# Editing a minibinder against an Acinetobacter apolipoprotein domain protein

The target is an apolipoprotein A1/A4/E domain protein from Acinetobacter.

Target sequence: MTTENKLDELKAKAADAKVQGEKALDDLKENVKEKQASGKEALEEKATDLKGKLEDVQHSLQDKFDHLRTEAAHKLDDAKAKAAELKEEAATKLDELKTQATAKLDELKKTATDKLNKLKNHDSAE

Starting binder sequence: SEKLRMYKEVLEAIEEDVSVARETLDFALSVGGISSNTIGKLRNFVRNLEDIREEMRELVAEVAQ

Co-folded model of the target and the binder:
Amino acid sequence: MTTENKLDELKAKAADAKVQGEKALDDLKENVKEKQASGKEALEEKATDLKGKLEDVQHSLQDKFDHLRTEAAHKLDDAKAKAAELKEEAATKLDELKTQATAKLDELKKTATDKLNKLKNHDSAE
Amino acid sequence: SEKLRMYKEVLEAIEEDVSVARETLDFALSVGGISSNTIGKLRNFVRNLEDIREEMRELVAEVAQ
Repeated sequence: MTTENKLDELKAKAADAKVQGEKALDDLKENVKEKQASGKEALEEKATDLKGKLEDVQHSLQDKFDHLRTEAAHKLDDAKAKAAELKEEAATKLDELKTQATAKLDELKKTATDKLNKLKNHDSAE
Repeated sequence: SEKLRMYKEVLEAIEEDVSVARETLDFALSVGGISSNTIGKLRNFVRNLEDIREEMRELVAEVAQ
């Protein structure tokens, strides 16, 4: 499993945990609301504070996962672009070598043909 | 390296998440009379975050090599 696949897996697990945590915190707030009046307001305030803190840290965690995933994706795209450039350069160089080889073979063929024609067809400028 | 630092920042955020989740579970236990279903959900939440923390620690170690 690649590092990026592990990162995607962890991001998904964190998102699932976020949903579970939000539900658990909502249930906790409901349970606290059902308690007797004495001390109830302080407990509700604490539960609300904890829910707010959890929302903040979960948001921060998701942002950091997203930022890291984006940077990894950007670096992969850069590597793909560089690989494509290298592939295109190699293809161009191979075409140049093929062209040079073909031109050389044509030159040799012409030279051989010219020599044969010169030998075969004696000039009788006479 | 910058890649390692970014991975460590994610781990740090997970550590903060675990801390708040632990604080929440401790509060719920200290209140008394919170339903066993709610306590169970909070315990599962803490366990899931701690598991993610350990997996991220392993990933940070891999990146550091």

All structures and binding outcomes here are computed predictions, and none comes from an experiment.

## Along the binder's helices

What happens with F27L and T38I, when the binder's Phe27 sits among the target's Leu28, Leu43, Lys46, Ala47 and Leu50, and its Thr38 rests on target Asp27 and Leu28? Predicted binding is far weaker, with no reliable placement of the binder, so the starting design remains the incumbent. Leucine may be too small to fill the ring's space, though either edit could be responsible.

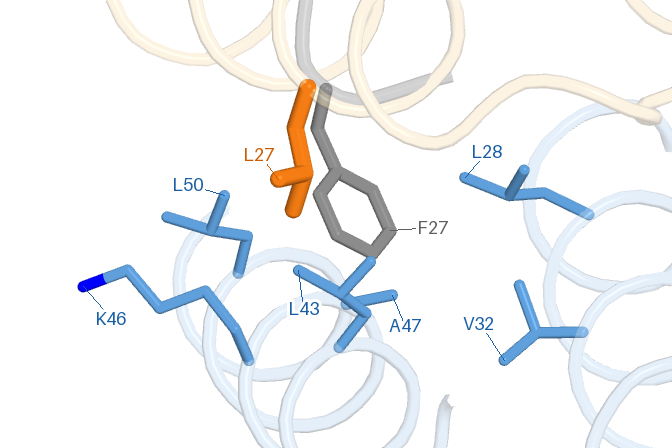
F27L beside target Leu28, Leu43 and Leu50, with the old side chain gray, the new one orange and target residues blue. Dashes in these pictures mark polar contacts in a single prediction; only those that persist from model to model count as bonds in the text.

How does a design with A13F and E55N fare? The binder's Ala13 lies against target Leu61 and Lys64, while its Glu55 touches target Leu10 and forms a salt bridge with Lys13, close to the like charge of the target's Glu9. The design ranks worse, and its pose is uncertain. Crowding by the new ring and loss of the salt bridge are both plausible causes.

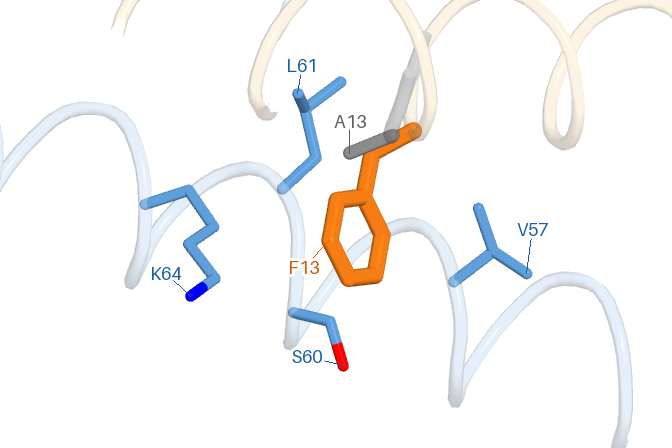
A13F with target Val57, Ser60, Leu61 and Lys64.

What if the same alanine takes A13L, alongside E23T, where the binder's Glu23 bridges target Lys46 and Lys53 and leans on Leu50? The pair is predicted to destabilize the complex. There are no dependable new contacts to inspect, but this design too adds bulk at binder position 13 while removing a paired charge, and the effects cannot be separated.

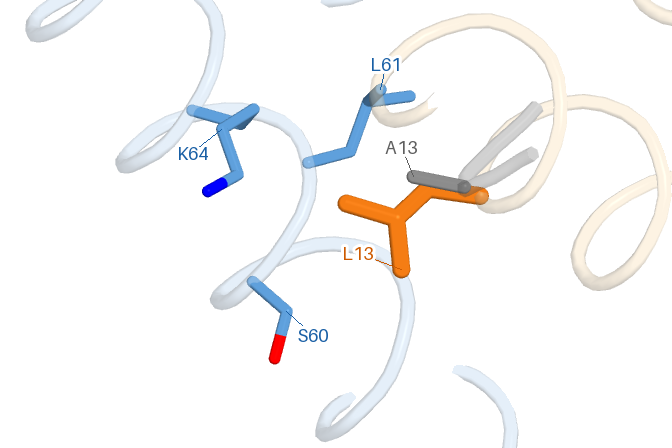
A13L with target Ser60, Leu61 and Lys64.

The binder's Val10 nestles against target Lys64, Phe65 and Leu68, so what does V10F do on its own? It ranks far worse, and no convincing complex emerges. Both side chains are hydrophobic, which suggests that the trouble is size or shape.

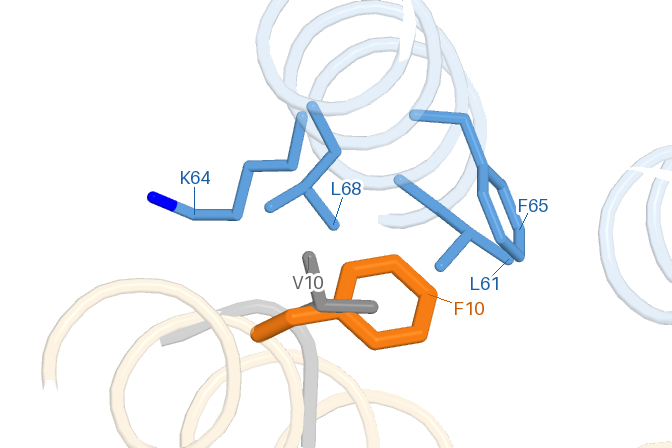
V10F among target Leu61, Lys64, Phe65 and Leu68.

On the binder's second helix, what follows from F45N, replacing a ring that covers target Ala17, Gly21 and Leu54? Predicted binding is about the same, and the edit is not kept. Asn45 still touches target Gly21 and hydrogen bonds to the backbone of Ala17, which the binder's Leu49 now also reaches. These gains may offset the lost contact with target Leu54.

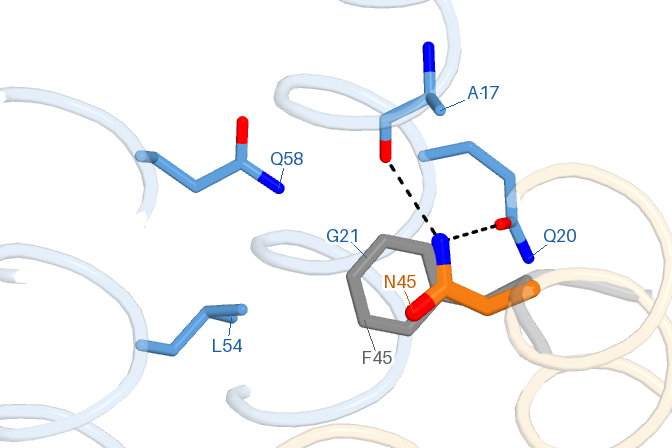
F45N with target Ala17, Gln20, Gly21 and Leu54.

## The first helix and the target's leucines and lysines

What about V10E with A13F, changing the binder's valine beside target Phe65 and Leu68 and its alanine beside target Leu61 and Lys64? Together they are predicted to destabilize the complex greatly, leaving its arrangement unclear. Burying a charge among nonpolar side chains is a likely cost, and the phenylalanine may add to it.

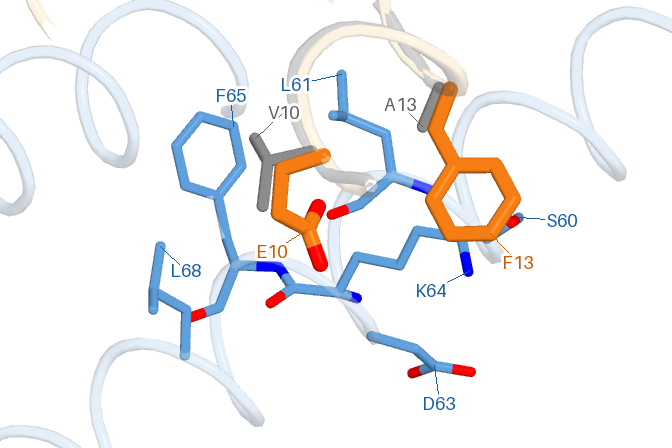
V10E and A13F, laid onto the incumbent's pose, with target Leu61, Lys64, Phe65 and Leu68.

How do F27E and I34V compare with the incumbent, whose Phe27 meets target Leu28, Leu43, Lys46 and Leu50, and whose loop residue Ile34 touches target Leu28 and Asn31? The design ranks far worse and has no trustworthy pose. Despite the nearby lysine, glutamate probably suits this leucine-rich patch poorly, although the shorter loop side chain could also matter.

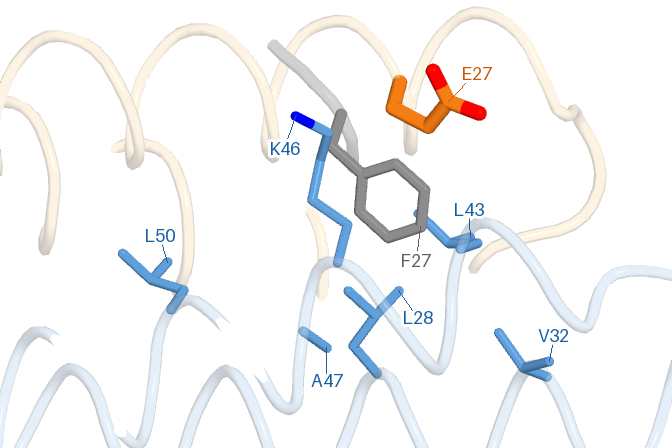
F27E among target Leu28, Leu43, Lys46 and Leu50.

What does V10D do alone, putting a short acid where the binder's valine meets target Lys64, Phe65 and Leu68? Predicted binding is far weaker, and the binder cannot be placed with confidence. Taken with the phenylalanine and glutamate designs, this suggests a site that needs something both compact and nonpolar.

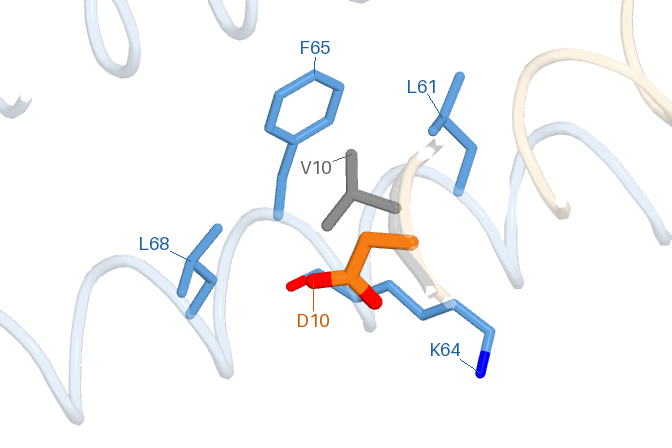
V10D, laid onto the incumbent's pose, with target Leu61, Lys64, Phe65 and Leu68.

And E23A, which trims the binder's glutamate that lies on target Leu50 between Lys46 and Lys53? This single edit ranks far worse, with no settled pose. Alanine cannot form salt bridges, and neither can the threonine tried earlier, so pairing with those lysines appears to be an important part of the interface.

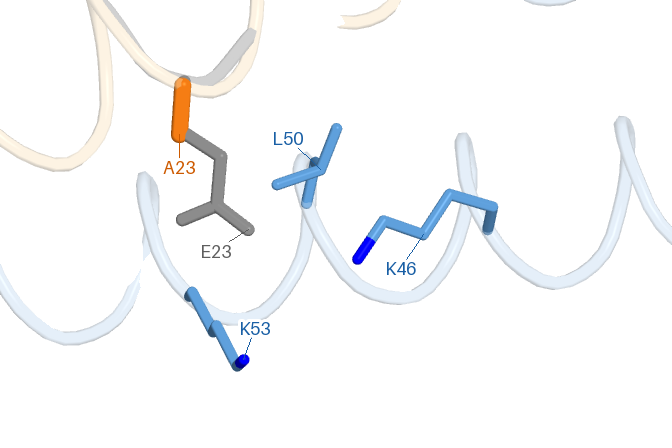
E23A with target Lys46, Leu50 and Lys53.

## Toward the binder's ends and across its middle

What comes of E55D and M56Y, where both binder residues touch target Leu10 and the glutamate also pairs with target Lys13? Predicted binding is weaker, and the new contacts are too uncertain to read. The shorter acid might reach the lysine less easily, or tyrosine might fit less well than flexible methionine.

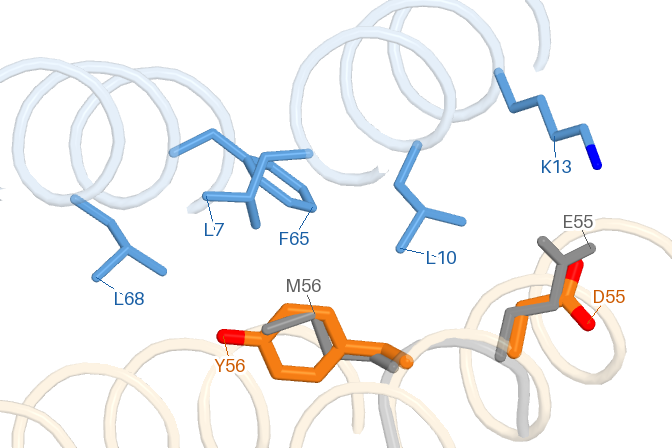
M56Y and E55D with target Leu7, Leu10, Lys13 and Phe65.

The binder's Lys3 only grazes target Lys75, and its Asp17 lies against target Val57 and Gln58. What do K3E and D17Y do there? They are predicted to stabilize the complex, and this design becomes the incumbent.

Glu3 forms a salt bridge with target Lys75, while Tyr17 spreads across target Leu54, Val57, Gln58 and Leu61 and hydrogen bonds to Gln58. Elsewhere, binder Phe45 gains target Gln20, binder Val20 loses target Val57, and binder Ile52 loses target Ala14. Either edit could explain the gain: one turns like charges into an attractive pair, and the other covers nonpolar surface with a ring while offering a polar tip.

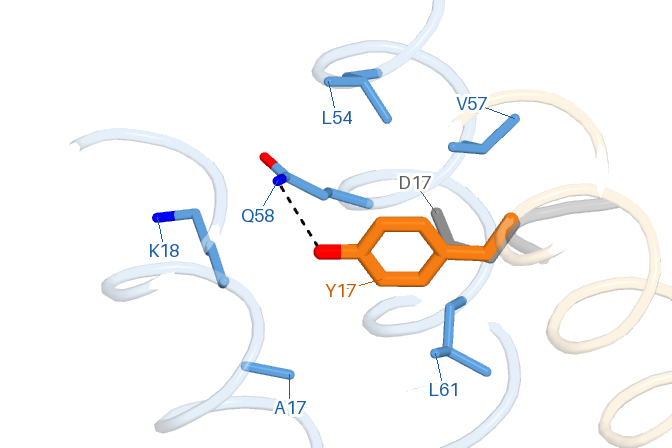
D17Y with target Leu54, Val57, Gln58 and Leu61.

From this incumbent, what is the effect of M6L and F45L? The binder's Met6 touches target His67, Leu68 and Glu71, and its Phe45 touches target Ala17, Gln20, Gly21 and Leu54. The design ranks about level and is set aside. Leu6 keeps the methionine's partners, whereas Leu45 retains only target Ala17 and Gly21, another hint that the phenyl ring is dispensable.

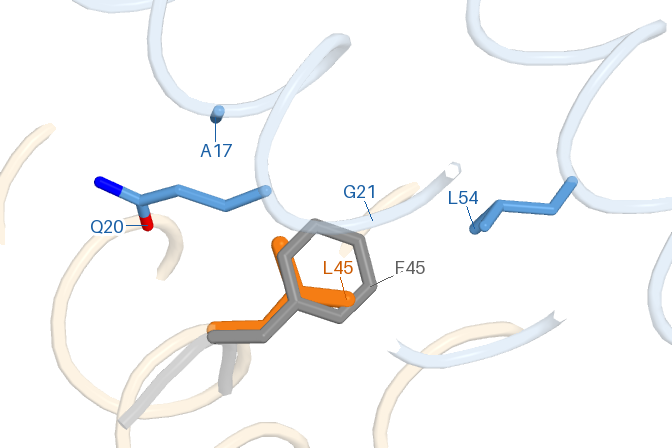
F45L with target Ala17, Gln20, Gly21 and Leu54.

What about E9V and V31Y, given that binder Glu9 rests on target Lys64 and binder Val31 on target Lys35 and Leu43? Predicted binding hardly changes, so the incumbent stays. Val9 still meets the target's Lys64, but Tyr31 touches only its Leu43. Binder Met6 also loses target Leu68 and Glu71, and binder Ala28 loses target Leu28. The contacts do not explain why these losses cost so little.

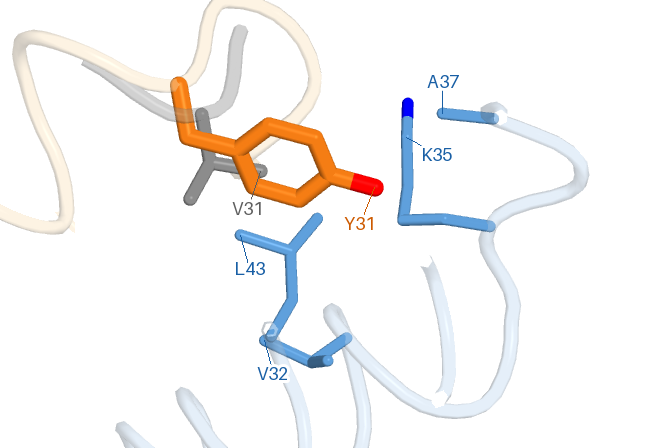
V31Y with target Val32, Lys35 and Leu43.

How does the complex respond to E9Q and I14Q, at the binder's glutamate beside target Lys64 and its isoleucine against target Leu61? The design ranks worse, although both glutamines keep those partners. Farther off, binder Met56 trades target Leu10 for Phe65, and binder Leu59 leaves target Leu7. A polar amide may be a poorer neighbor for the target's Leu61 than isoleucine is, but neither edit is tested alone.

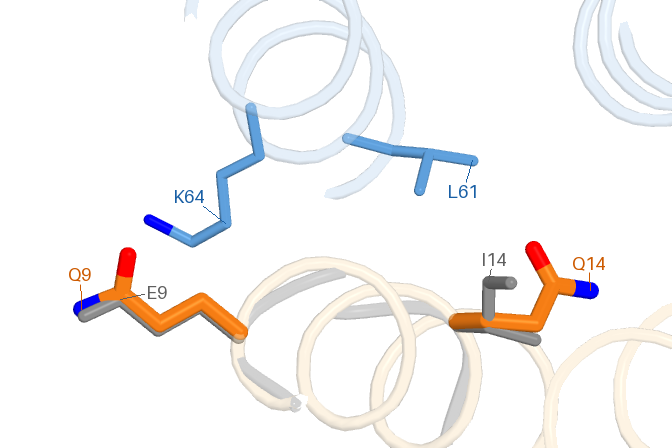
I14Q and E9Q with target Leu61 and Lys64.

## The second helix and the region around the loop

What happens with F45H and E55S, replacing the binder's ring over target Ala17, Gln20, Gly21 and Leu54 and its glutamate on target Leu10 and Lys13? Predicted binding is stronger, and both edits pass into a new incumbent.

His45 gives up target Leu54 but stays against Ala17, Gln20 and Gly21, adding hydrogen bonds to Gln20 and the Ala17 backbone. Ser55 keeps target Leu10 without the salt bridge, and binder Val20 regains target Val57. Histidine may suit this partly polar surface by combining a ring with hydrogen bonding, features that phenylalanine and asparagine offer separately. The serine's share remains unknown.

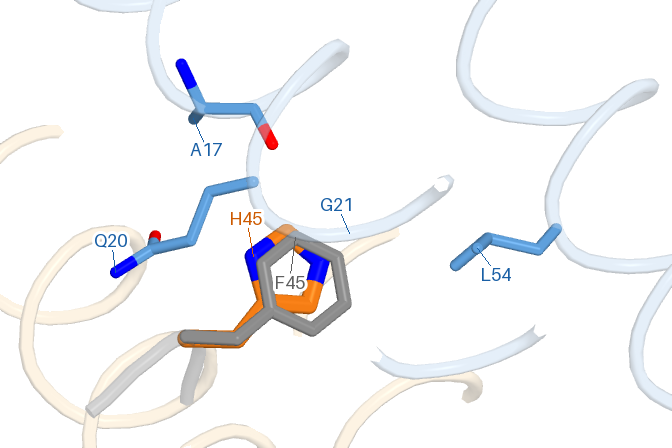
F45H with target Ala17, Gln20, Gly21 and Leu54.

Where do F27N and T38G lead, changing the binder's ring amid target Leu28, Leu43 and Leu50 and its threonine on target Asp27 and Leu28? They are predicted to destabilize the complex severely, and no clear pose results. Asparagine offers little hydrophobic surface, and glycine may loosen the second helix. Each design lacking Phe27 ranks far worse, which points to the ring, though each also carries another edit.

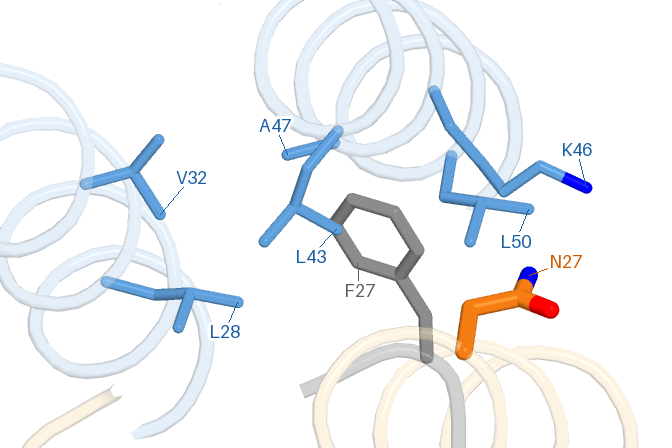
F27N among target Leu28, Leu43, Ala47 and Leu50.

What does N48F do, where the binder's asparagine hydrogen bonds to target Gln20? The ranking is essentially unchanged, and the asparagine stays. Phe48 lies across target Lys13, Asp16, Ala17 and Gln20, and binder Leu49 gains contact with target Ala17. The broader packing may merely repay the lost hydrogen bond.

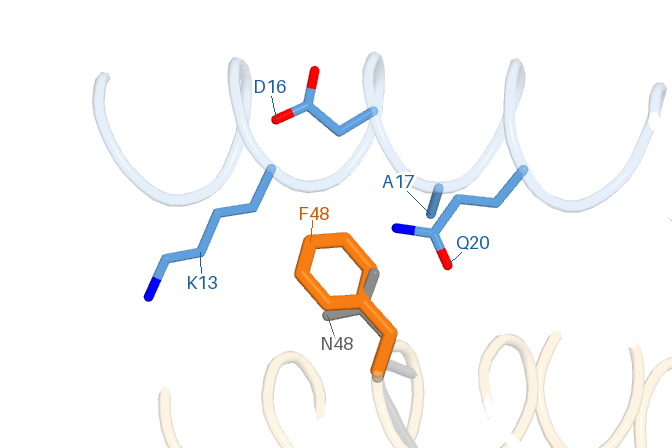
N48F with target Lys13, Asp16, Ala17 and Gln20.

And V31S, at the end of the binder's first helix, where valine touches target Lys35 and Leu43? The design ranks better and becomes the incumbent. Ser31 gives up that packing and makes a backbone hydrogen bond to target Lys35, while binder Ala28 loses target Leu28. Since tyrosine here, paired with E9V, brings no gain, a small residue may help the helix end settle into this bond.

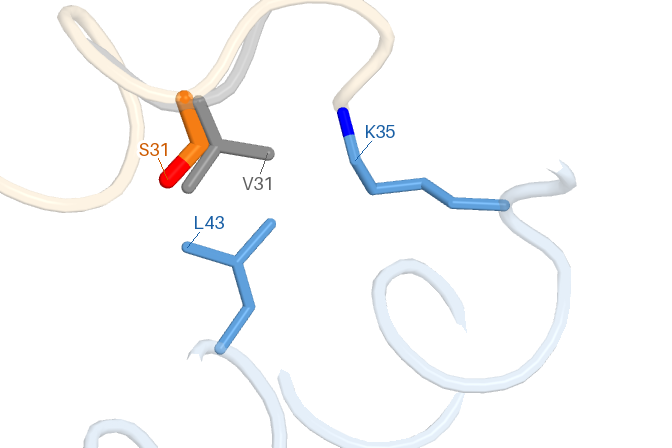
V31S with target Lys35 and Leu43.

## The whole interface

The best design carries K3E, D17Y, V31S, F45H and E55S. It ranks far better than the start, and its interface is predicted with confidence.

Final binder sequence: SEELRMYKEVLEAIEEYVSVARETLDFALSSGGISSNTIGKLRNHVRNLEDIRESMRELVAEVAQ

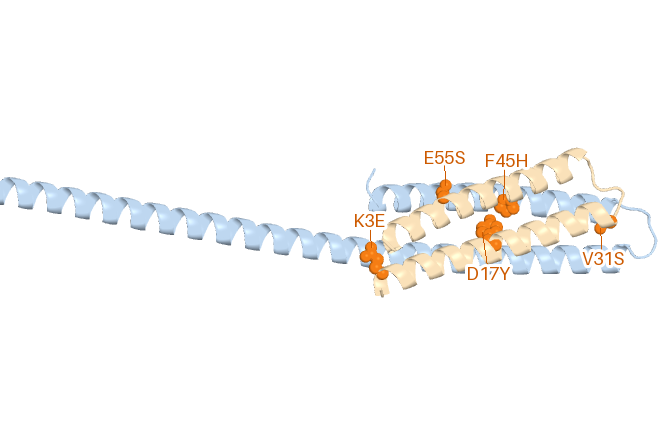
The final complex, with the target pale blue, the binder pale orange and side chains that differ from the start as orange spheres.

What, then, does this target want? On the binder's first helix, single edits give the clearest evidence: the predictions favor compact, nonpolar valine at position 10, glutamate at 23 between target Lys46 and Lys53, and small, polar serine at 31. Paired edits suggest keeping binder position 13 small, 14 hydrophobic and 27 aromatic, with an acid at 3 facing target Lys75 and tyrosine at 17 reaching target Leu54, Gln58 and Leu61.

The binder's second helix appears more tolerant at positions 45 and 48, and the predictions favor histidine at 45 together with serine at 55. They argue against a ring or an acid at binder position 10, against removing the charge at 23 and, less directly, against enlarging Ala13 or replacing Phe27.